Student: The target is a bacterial GIY-YIG domain-containing protein.

Target sequence: MAYFVYILRTSSNTLYTGQTSNLGRRLKDHKEKSSRSAKYIRYFPSFELVYTETFPSRIGAMRRELQLKRWPKAKKEALISSDLKLLKEL

Starting minibinder: EIQVVVIDSDDKDEIAEAIAKALLALPGRESLIITLNFGGKTRTLAQVSDESGTIEEYVDAMAEQLAAMGILGLSKEELRRKLLEKVRELQ

Here is the predicted structure of the unmutated complex.
């Protein structure tokens, strides 16, 4: 069973980090702006999935989500662009 | 310990083959980062593996990520079939 950490880019160019065991359903919830969607995401007209990462365990995914949520935007942008040299510096 | 693959292609079969090669080369306890450039869009996907994972599980998770990204215009099932075909061809 796979677990996913993901990053959404909002229409205002802000970043949202989430974790789920079902990426397709979670994105559908966000796109439909259902009550299951994150409050933050429902605030924006649209968003785009720009990063995903799979894990073999929920604990690994939970730790990664918490780590990414603490990162400043510039560091997340380096990850999204796979600029590993810049990522190390930030 | 991190394998990085950049795929810049307009051909979905080339993309599937490159991804399948990367998954088959991924030893346990390593991370794979794929940057996919297709149709003028760029997306980054990562796969963390462990020693108990199977290629079928990695393919299923990759297909889910690619379908969710939406840039290839294929369903999860179409992506899974295409990736498995390439895996079988490479084995």
């Amino acid at each position: 069973m796979a677990y996913f950490v993901y990053i959404l880019r909002t229409s205002s160019n802000t970043l949202y980090t989430g974790q789920t065991s079902n990426l397709g359903r979670r994105l559908k919830d966000h796109k439909e702006k259902s009550s299951r969607s994150a409050k933050y995401i429902r605030y924006f007209p649209s968003f785009e999935l720009v990063y995903t990462e799979t894990f073999p365990s929920r604990i690994g995914a939970m730790r990664r989500e918490l780590q990414l949520k603490r990162w400043p935007k510039a560091k997340k942008e380096a990850l999204i662009s796979s600029d590993l040299k810049l990522l190390k510096e930030l | 310990e991190i394998q990085v693959v950049v795929i810049d292609s307009d051909d979905k079969d080339e993309i599937a083959e490159a991804i399948a090669k990367a998954l088959l080369a991924l030893p346990g306890r390593e991370s794979l980062i794929i940057t996919l450039n297709f149709g003028g869009k760029t997306r980054t996907l990562a796969q963390v593996s462990d020693e108990s994972g199977t290629i079928e599980e990695y393919v299923d998770a990759m297909a889910e990520q690619l379908a969710a990204m939406g840039i290839l215009g294929l369903s999860k099932e179409e992506l899974r079939r295409k990736l498995l075909e390439k895996v079988r061809e490479l084995q």

All structures and binding outcomes here are computed, not measured.

The first step combines T44Y, A46L, V48G and E64S. Binder Thr44, Ala46 and Val48 pair backbones with the target strand at Thr52 and Thr54, while binder Glu64 touches target Phe4 and Leu23. Would binding be worse or better?

Tutor: Far worse, as predicted, with no reliable bound structure. Disturbed strand pairing is plausible, but no single mutation can be blamed.

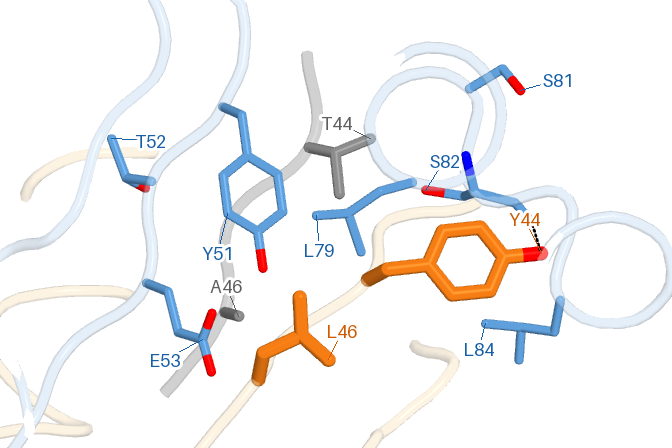
A46L and T44Y near target Tyr51, Thr52 and Glu53, with old side chains gray, new ones orange and target residues blue. In every panel, a dashed line is a polar contact in that particular model; the discussion ignores those that don't recur across predictions.

Student: Binder Val48 also touches target Glu53, Phe55 and Pro56. What does V48P do to the interaction?

Tutor: It loosens the modelled interaction. The binder docks differently, with the proline against target Thr14 and Tyr40. Proline lacks a backbone NH, which may upset this design's pairing with target Thr54.

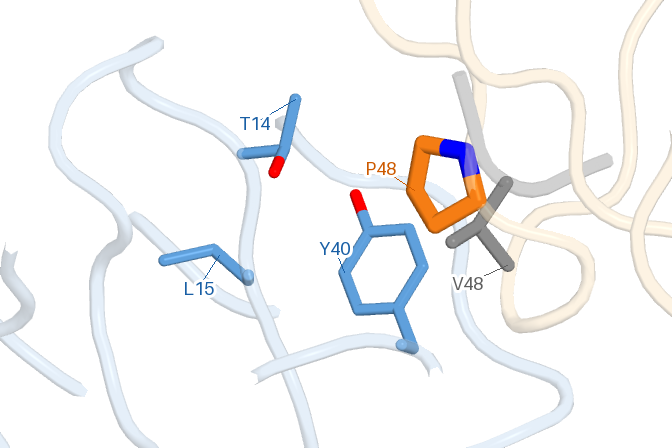
V48P near target Thr14 and Tyr40, with the old binder laid onto the new pose.

Student: Binder Thr42 has no consistent target contact. With T42R, is binding tightened or loosened?

Tutor: Neither, by prediction. The arginine hydrogen-bonds to target Ser82 and the Ser81 backbone, perhaps only repaying the cost of ordering a flexible side chain. The baseline stays.

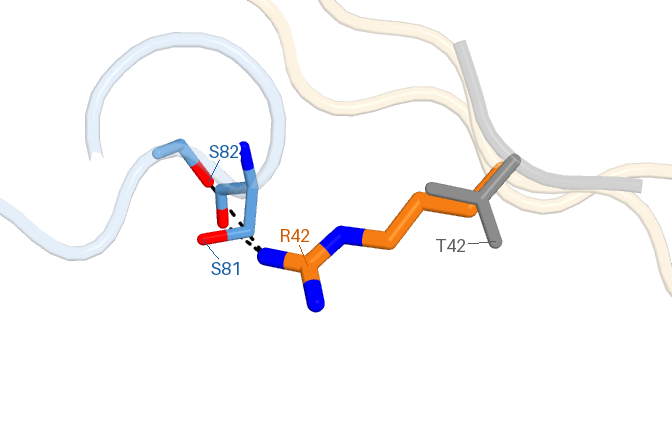
T42R beside target Ser81 and Ser82.

Student: Binder Leu45 grazes target Thr52, Ala46 meets target Tyr51 and Glu53, Ala61 target Thr54, and Glu64 target Leu23. Would L45H, A46T, A61Y and E64I leave binding unaffected?

Tutor: Yes, essentially, in the model, so they aren't kept. Binder His45 and Thr46 hydrogen-bond to target Thr52 and Tyr51 respectively, and the new tyrosine reaches target Ala2. Contacts with target Pro56 disappear, so gains and losses may cancel.

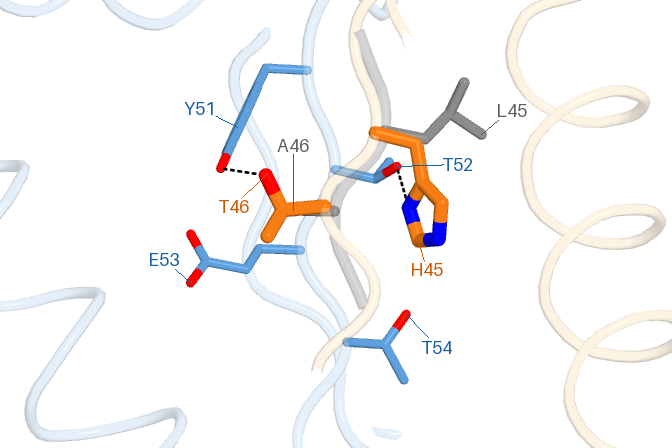
A46T and L45H along target Tyr51 to Thr54.

Student: Binder Arg43 forms a salt bridge with target Glu48, and Gln47 hydrogen-bonds to target Thr54. On the binder's second helix, Ala68 touches target Leu23, and Met69 target Leu49, Tyr51 and Thr52. Would R43L, Q47Y, A68K and M69V make binding worse or better?

Tutor: Much worse, by prediction, and no credible complex emerges. Lost polar partners or crowding at target Leu23 could contribute.

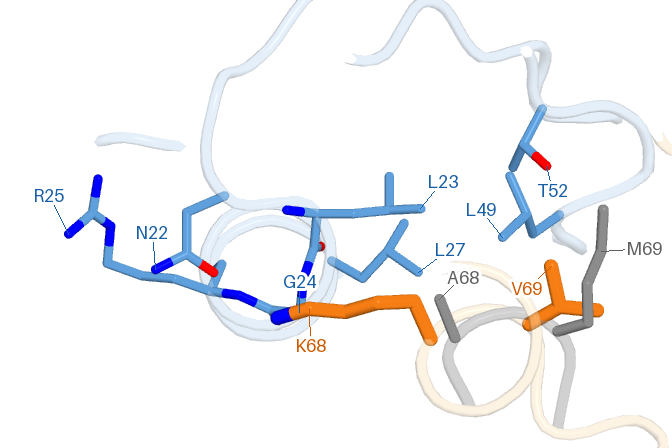
M69V and A68K near target Leu23, Leu49 and Thr52, with the variant laid onto the earlier pose.

Student: What does V48T do, at the binder valine lying against target Glu53, Phe55 and Pro56?

Tutor: It weakens predicted binding. Threonine keeps the backbone bond to target Thr54 and touches Pro56, but loses the other two contacts. Its shape resembles valine's, so its polarity may be responsible.

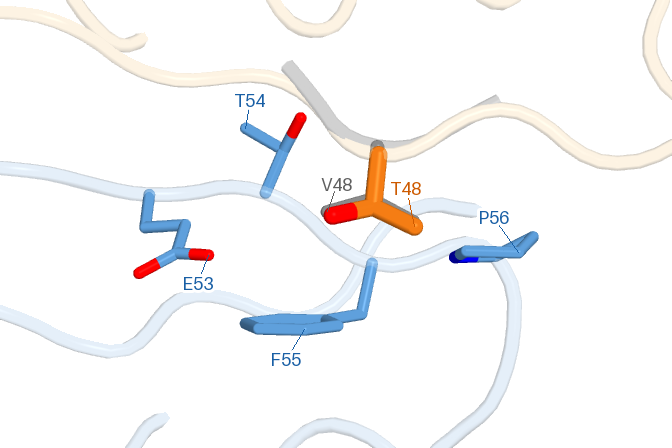
V48T beside target Glu53 to Pro56.

Student: Next come I2E, R43Y, L45V and A68G. Binder Ile2 and Leu45 graze target Leu84 and Thr52, while binder Arg43 and Ala68 engage target Glu48 and Leu23. Tightened or loosened?

Tutor: Loosened, by the look of the model. Binder Tyr43 finds no steady partner, Gly68 leaves target Leu23, and binder Thr44 loses its backbone bond to target Thr52. Any of these might matter.

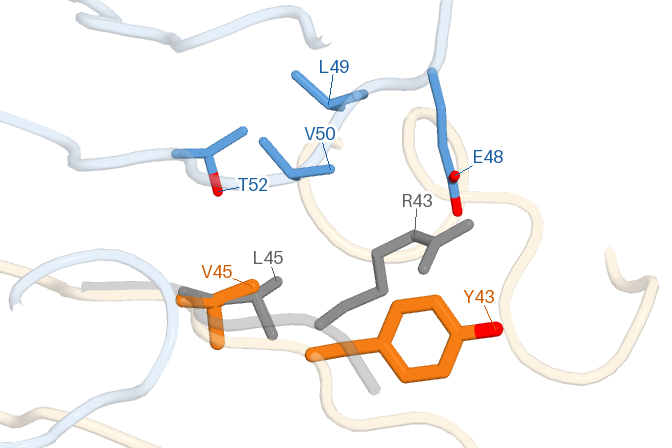
R43Y and L45V near target Glu48, Leu49 and Thr52.

Student: Gln65, on the binder's second helix, touches target Phe4 and Thr54 and hydrogen-bonds to Thr52. Would Q65L leave binding unaffected?

Tutor: No, predicted binding drops sharply, with no dependable docking. Leucine's side chain cannot hydrogen-bond, suggesting that target Thr52 needs a polar partner when covered.

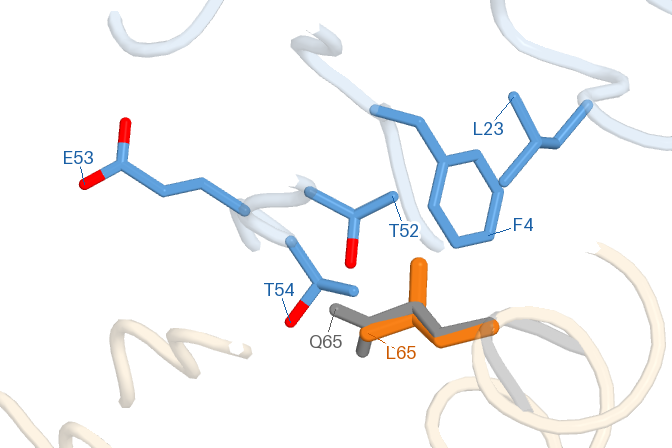
Q65L near target Phe4, Thr52 and Thr54.

Student: Binder Arg43, Val48, Ala61 and Glu64 contact target Glu48, Phe55, Thr54 and Leu23 respectively. Would R43Q, V48I, A61Y and E64L be worse or better?

Tutor: Worse, as computed. Binder Gln43 hydrogen-bonds to target Glu48 without the salt bridge, and binder Thr44 loses its pairing with target Thr52. Packing by the other new residues, including leucine against target Phe4 and Leu23, apparently doesn't compensate.

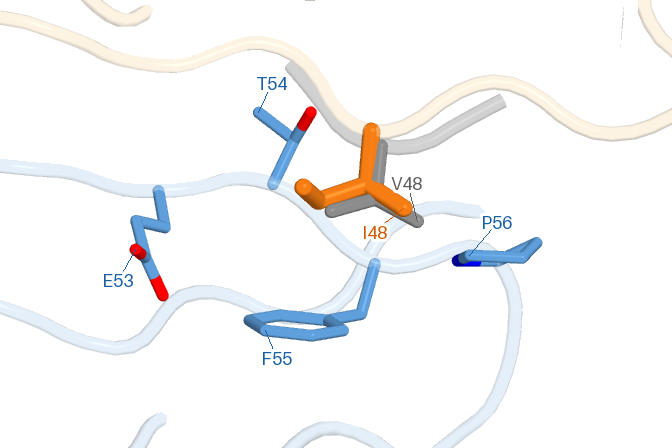
V48I near target Thr54 and Phe55.

Student: Binder Gln47 and Val48 hydrogen-bond to target Thr54, Glu64 to the target's Leu23 backbone, and Gln65 to target Thr52. What do Q47L, V48T, E64R and Q65L do?

Tutor: They greatly loosen the predicted interaction. All those bonds vanish, although binder Leu65 still touches target Phe4 and Thr54. V48T and Q65L each hurt alone, so both probably contribute.

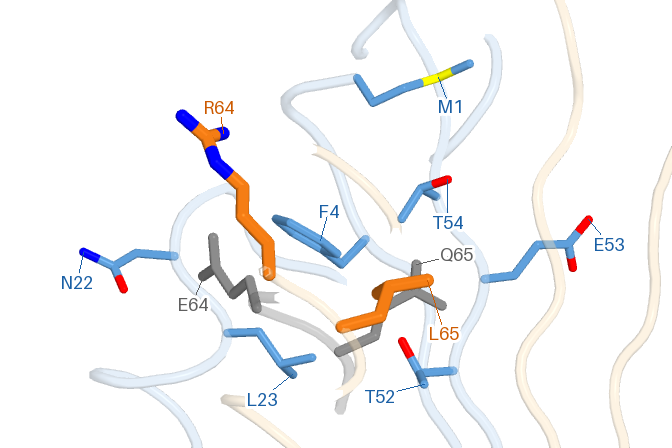
Q65L and E64R near target Met1, Phe4 and Thr54.

Student: Binder Ala61 rests against target Thr54. Does A61L tighten or loosen binding?

Tutor: It tightens it in the model, and becomes the baseline. The leucine reaches target Ala2, and binder Lys41 gains a salt bridge to target Glu48, though binder Val48 loses its backbone bond and some packing. The longer nonpolar side chain may seat the helix better.

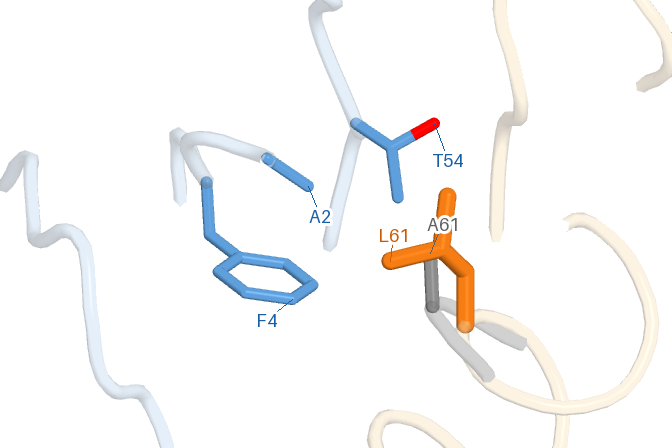
A61L near target Ala2, Phe4 and Thr54.

Student: Binder Thr44 now pairs with target Val50 and Thr52, touches Tyr51 and Ile80, and hydrogen-bonds to the Ile80 backbone. Is binding unaffected by T44V?

Tutor: No, it is predicted to fall steeply, leaving no trustworthy complex. Valine is about the same size but lacks the hydroxyl, so the bond to target Ile80 is probably crucial.

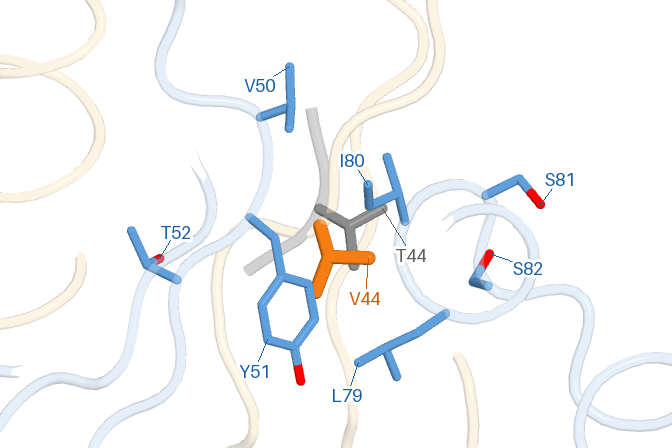
T44V near target Tyr51 and Ile80, with the variant laid onto the earlier pose.

Student: Thr35, on the binder's second strand, hydrogen-bonds to target Ser82. Would T35S be worse or better?

Tutor: Worse, by prediction. Serine keeps that bond, so the contacts don't explain the loss.

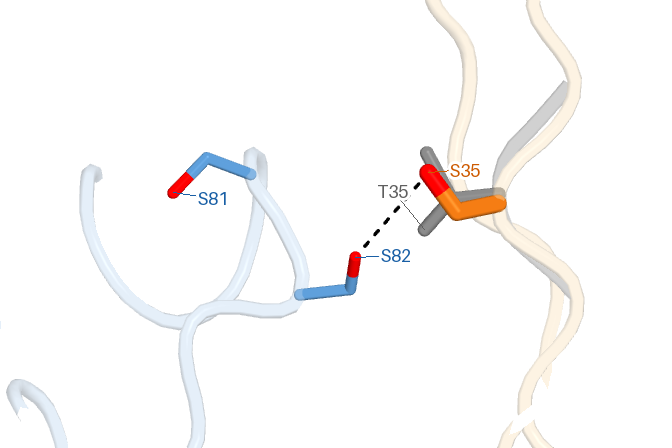
T35S beside target Ser81 and Ser82.

Student: Leu45, on the binder's third strand, only brushes target Thr52. What does L45Y do?

Tutor: It loosens the computed interaction. Tyrosine makes the same marginal contact, so the interface offers no explanation. The rigid ring may fit poorly within the binder.

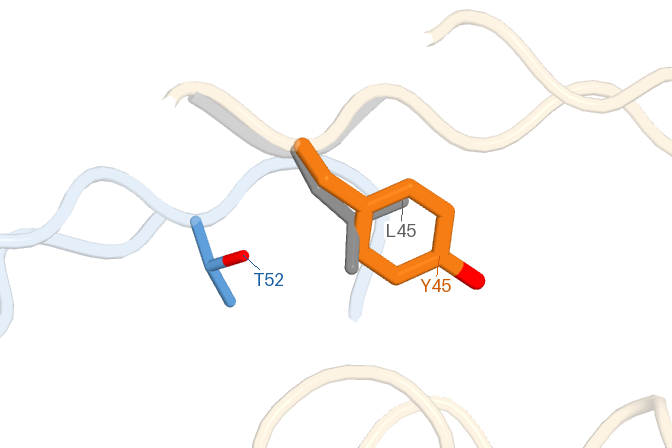
L45Y beside target Thr52.

Student: Binder Ala46 and Val48 touch target Glu53 and Phe55 respectively, while binder Gln65 and Met69 both cover target Thr52. With A46K, V48P, Q65M and M69H, is binding tightened or loosened?

Tutor: Tightened, the prediction suggests, and all four join the baseline. Binder Lys46 keeps the strand pairing and forms a salt bridge with target Glu53, despite target Arg64 nearby. Binder Met65 lies against target Phe4, while His69 hydrogen-bonds to target Thr52, possibly taking over the glutamine's role. Binder Pro48 touches target Thr54. It may be tolerated now because that position's backbone bond is already gone after A61L. None can be credited individually.

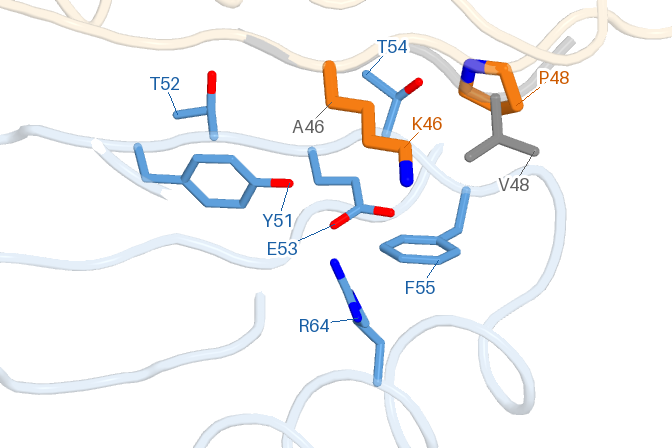
A46K and V48P near target Glu53, Thr54 and Arg64.

Student: Binder Leu45 still just skims target Thr52. Would L45M leave binding unaffected?

Tutor: No, predicted binding rises, and the mutation is kept. Methionine also hardly reaches target Thr52, so contacts don't account for the gain. Its flexibility might improve packing within the binder.

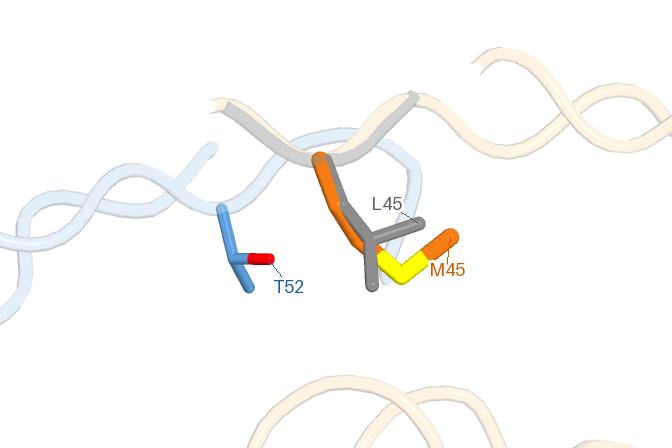
L45M beside target Thr52.

Student: Which design is best overall?

Tutor: The one carrying L45M, A46K, V48P, A61L, Q65M and M69H. It is predicted to bind far better than the start, with a confidently modelled interface.

Its sequence: EIQVVVIDSDDKDEIAEAIAKALLALPGRESLIITLNFGGKTRTMKQPSDESGTIEEYVDLMAEMLAAHGILGLSKEELRRKLLEKVRELQ

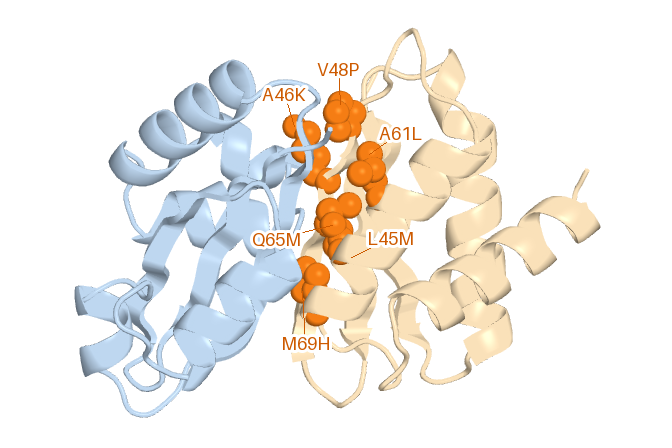
The final complex, with the target pale blue, the binder pale orange and side chains that differ from the start as orange spheres.

Student: What does this target want from a binder?

Tutor: The predictions favor a binder strand paired with target Val50, Thr52 and Thr54. Along it, they favor Thr44 for bonding to the target's Ile80 backbone, lysines at 41 and 46 facing target Glu48 and Glu53, and methionine at 45. Nearby, binder Thr35 bonds to target Ser82.

On the binder's helix, they favor Leu61 against target Ala2, Met65 against target Phe4, and a hydrogen-bond partner for target Thr52, either Gln65 or His69. Small Ala68 seems to suit target Leu23, though its replacements appear only alongside other mutations.

They argue against valine at binder position 44, serine at 35, tyrosine at 45, and leucine at 65 with no substitute polar partner. Threonine or proline at 48 also fares poorly while that position pairs with the target strand.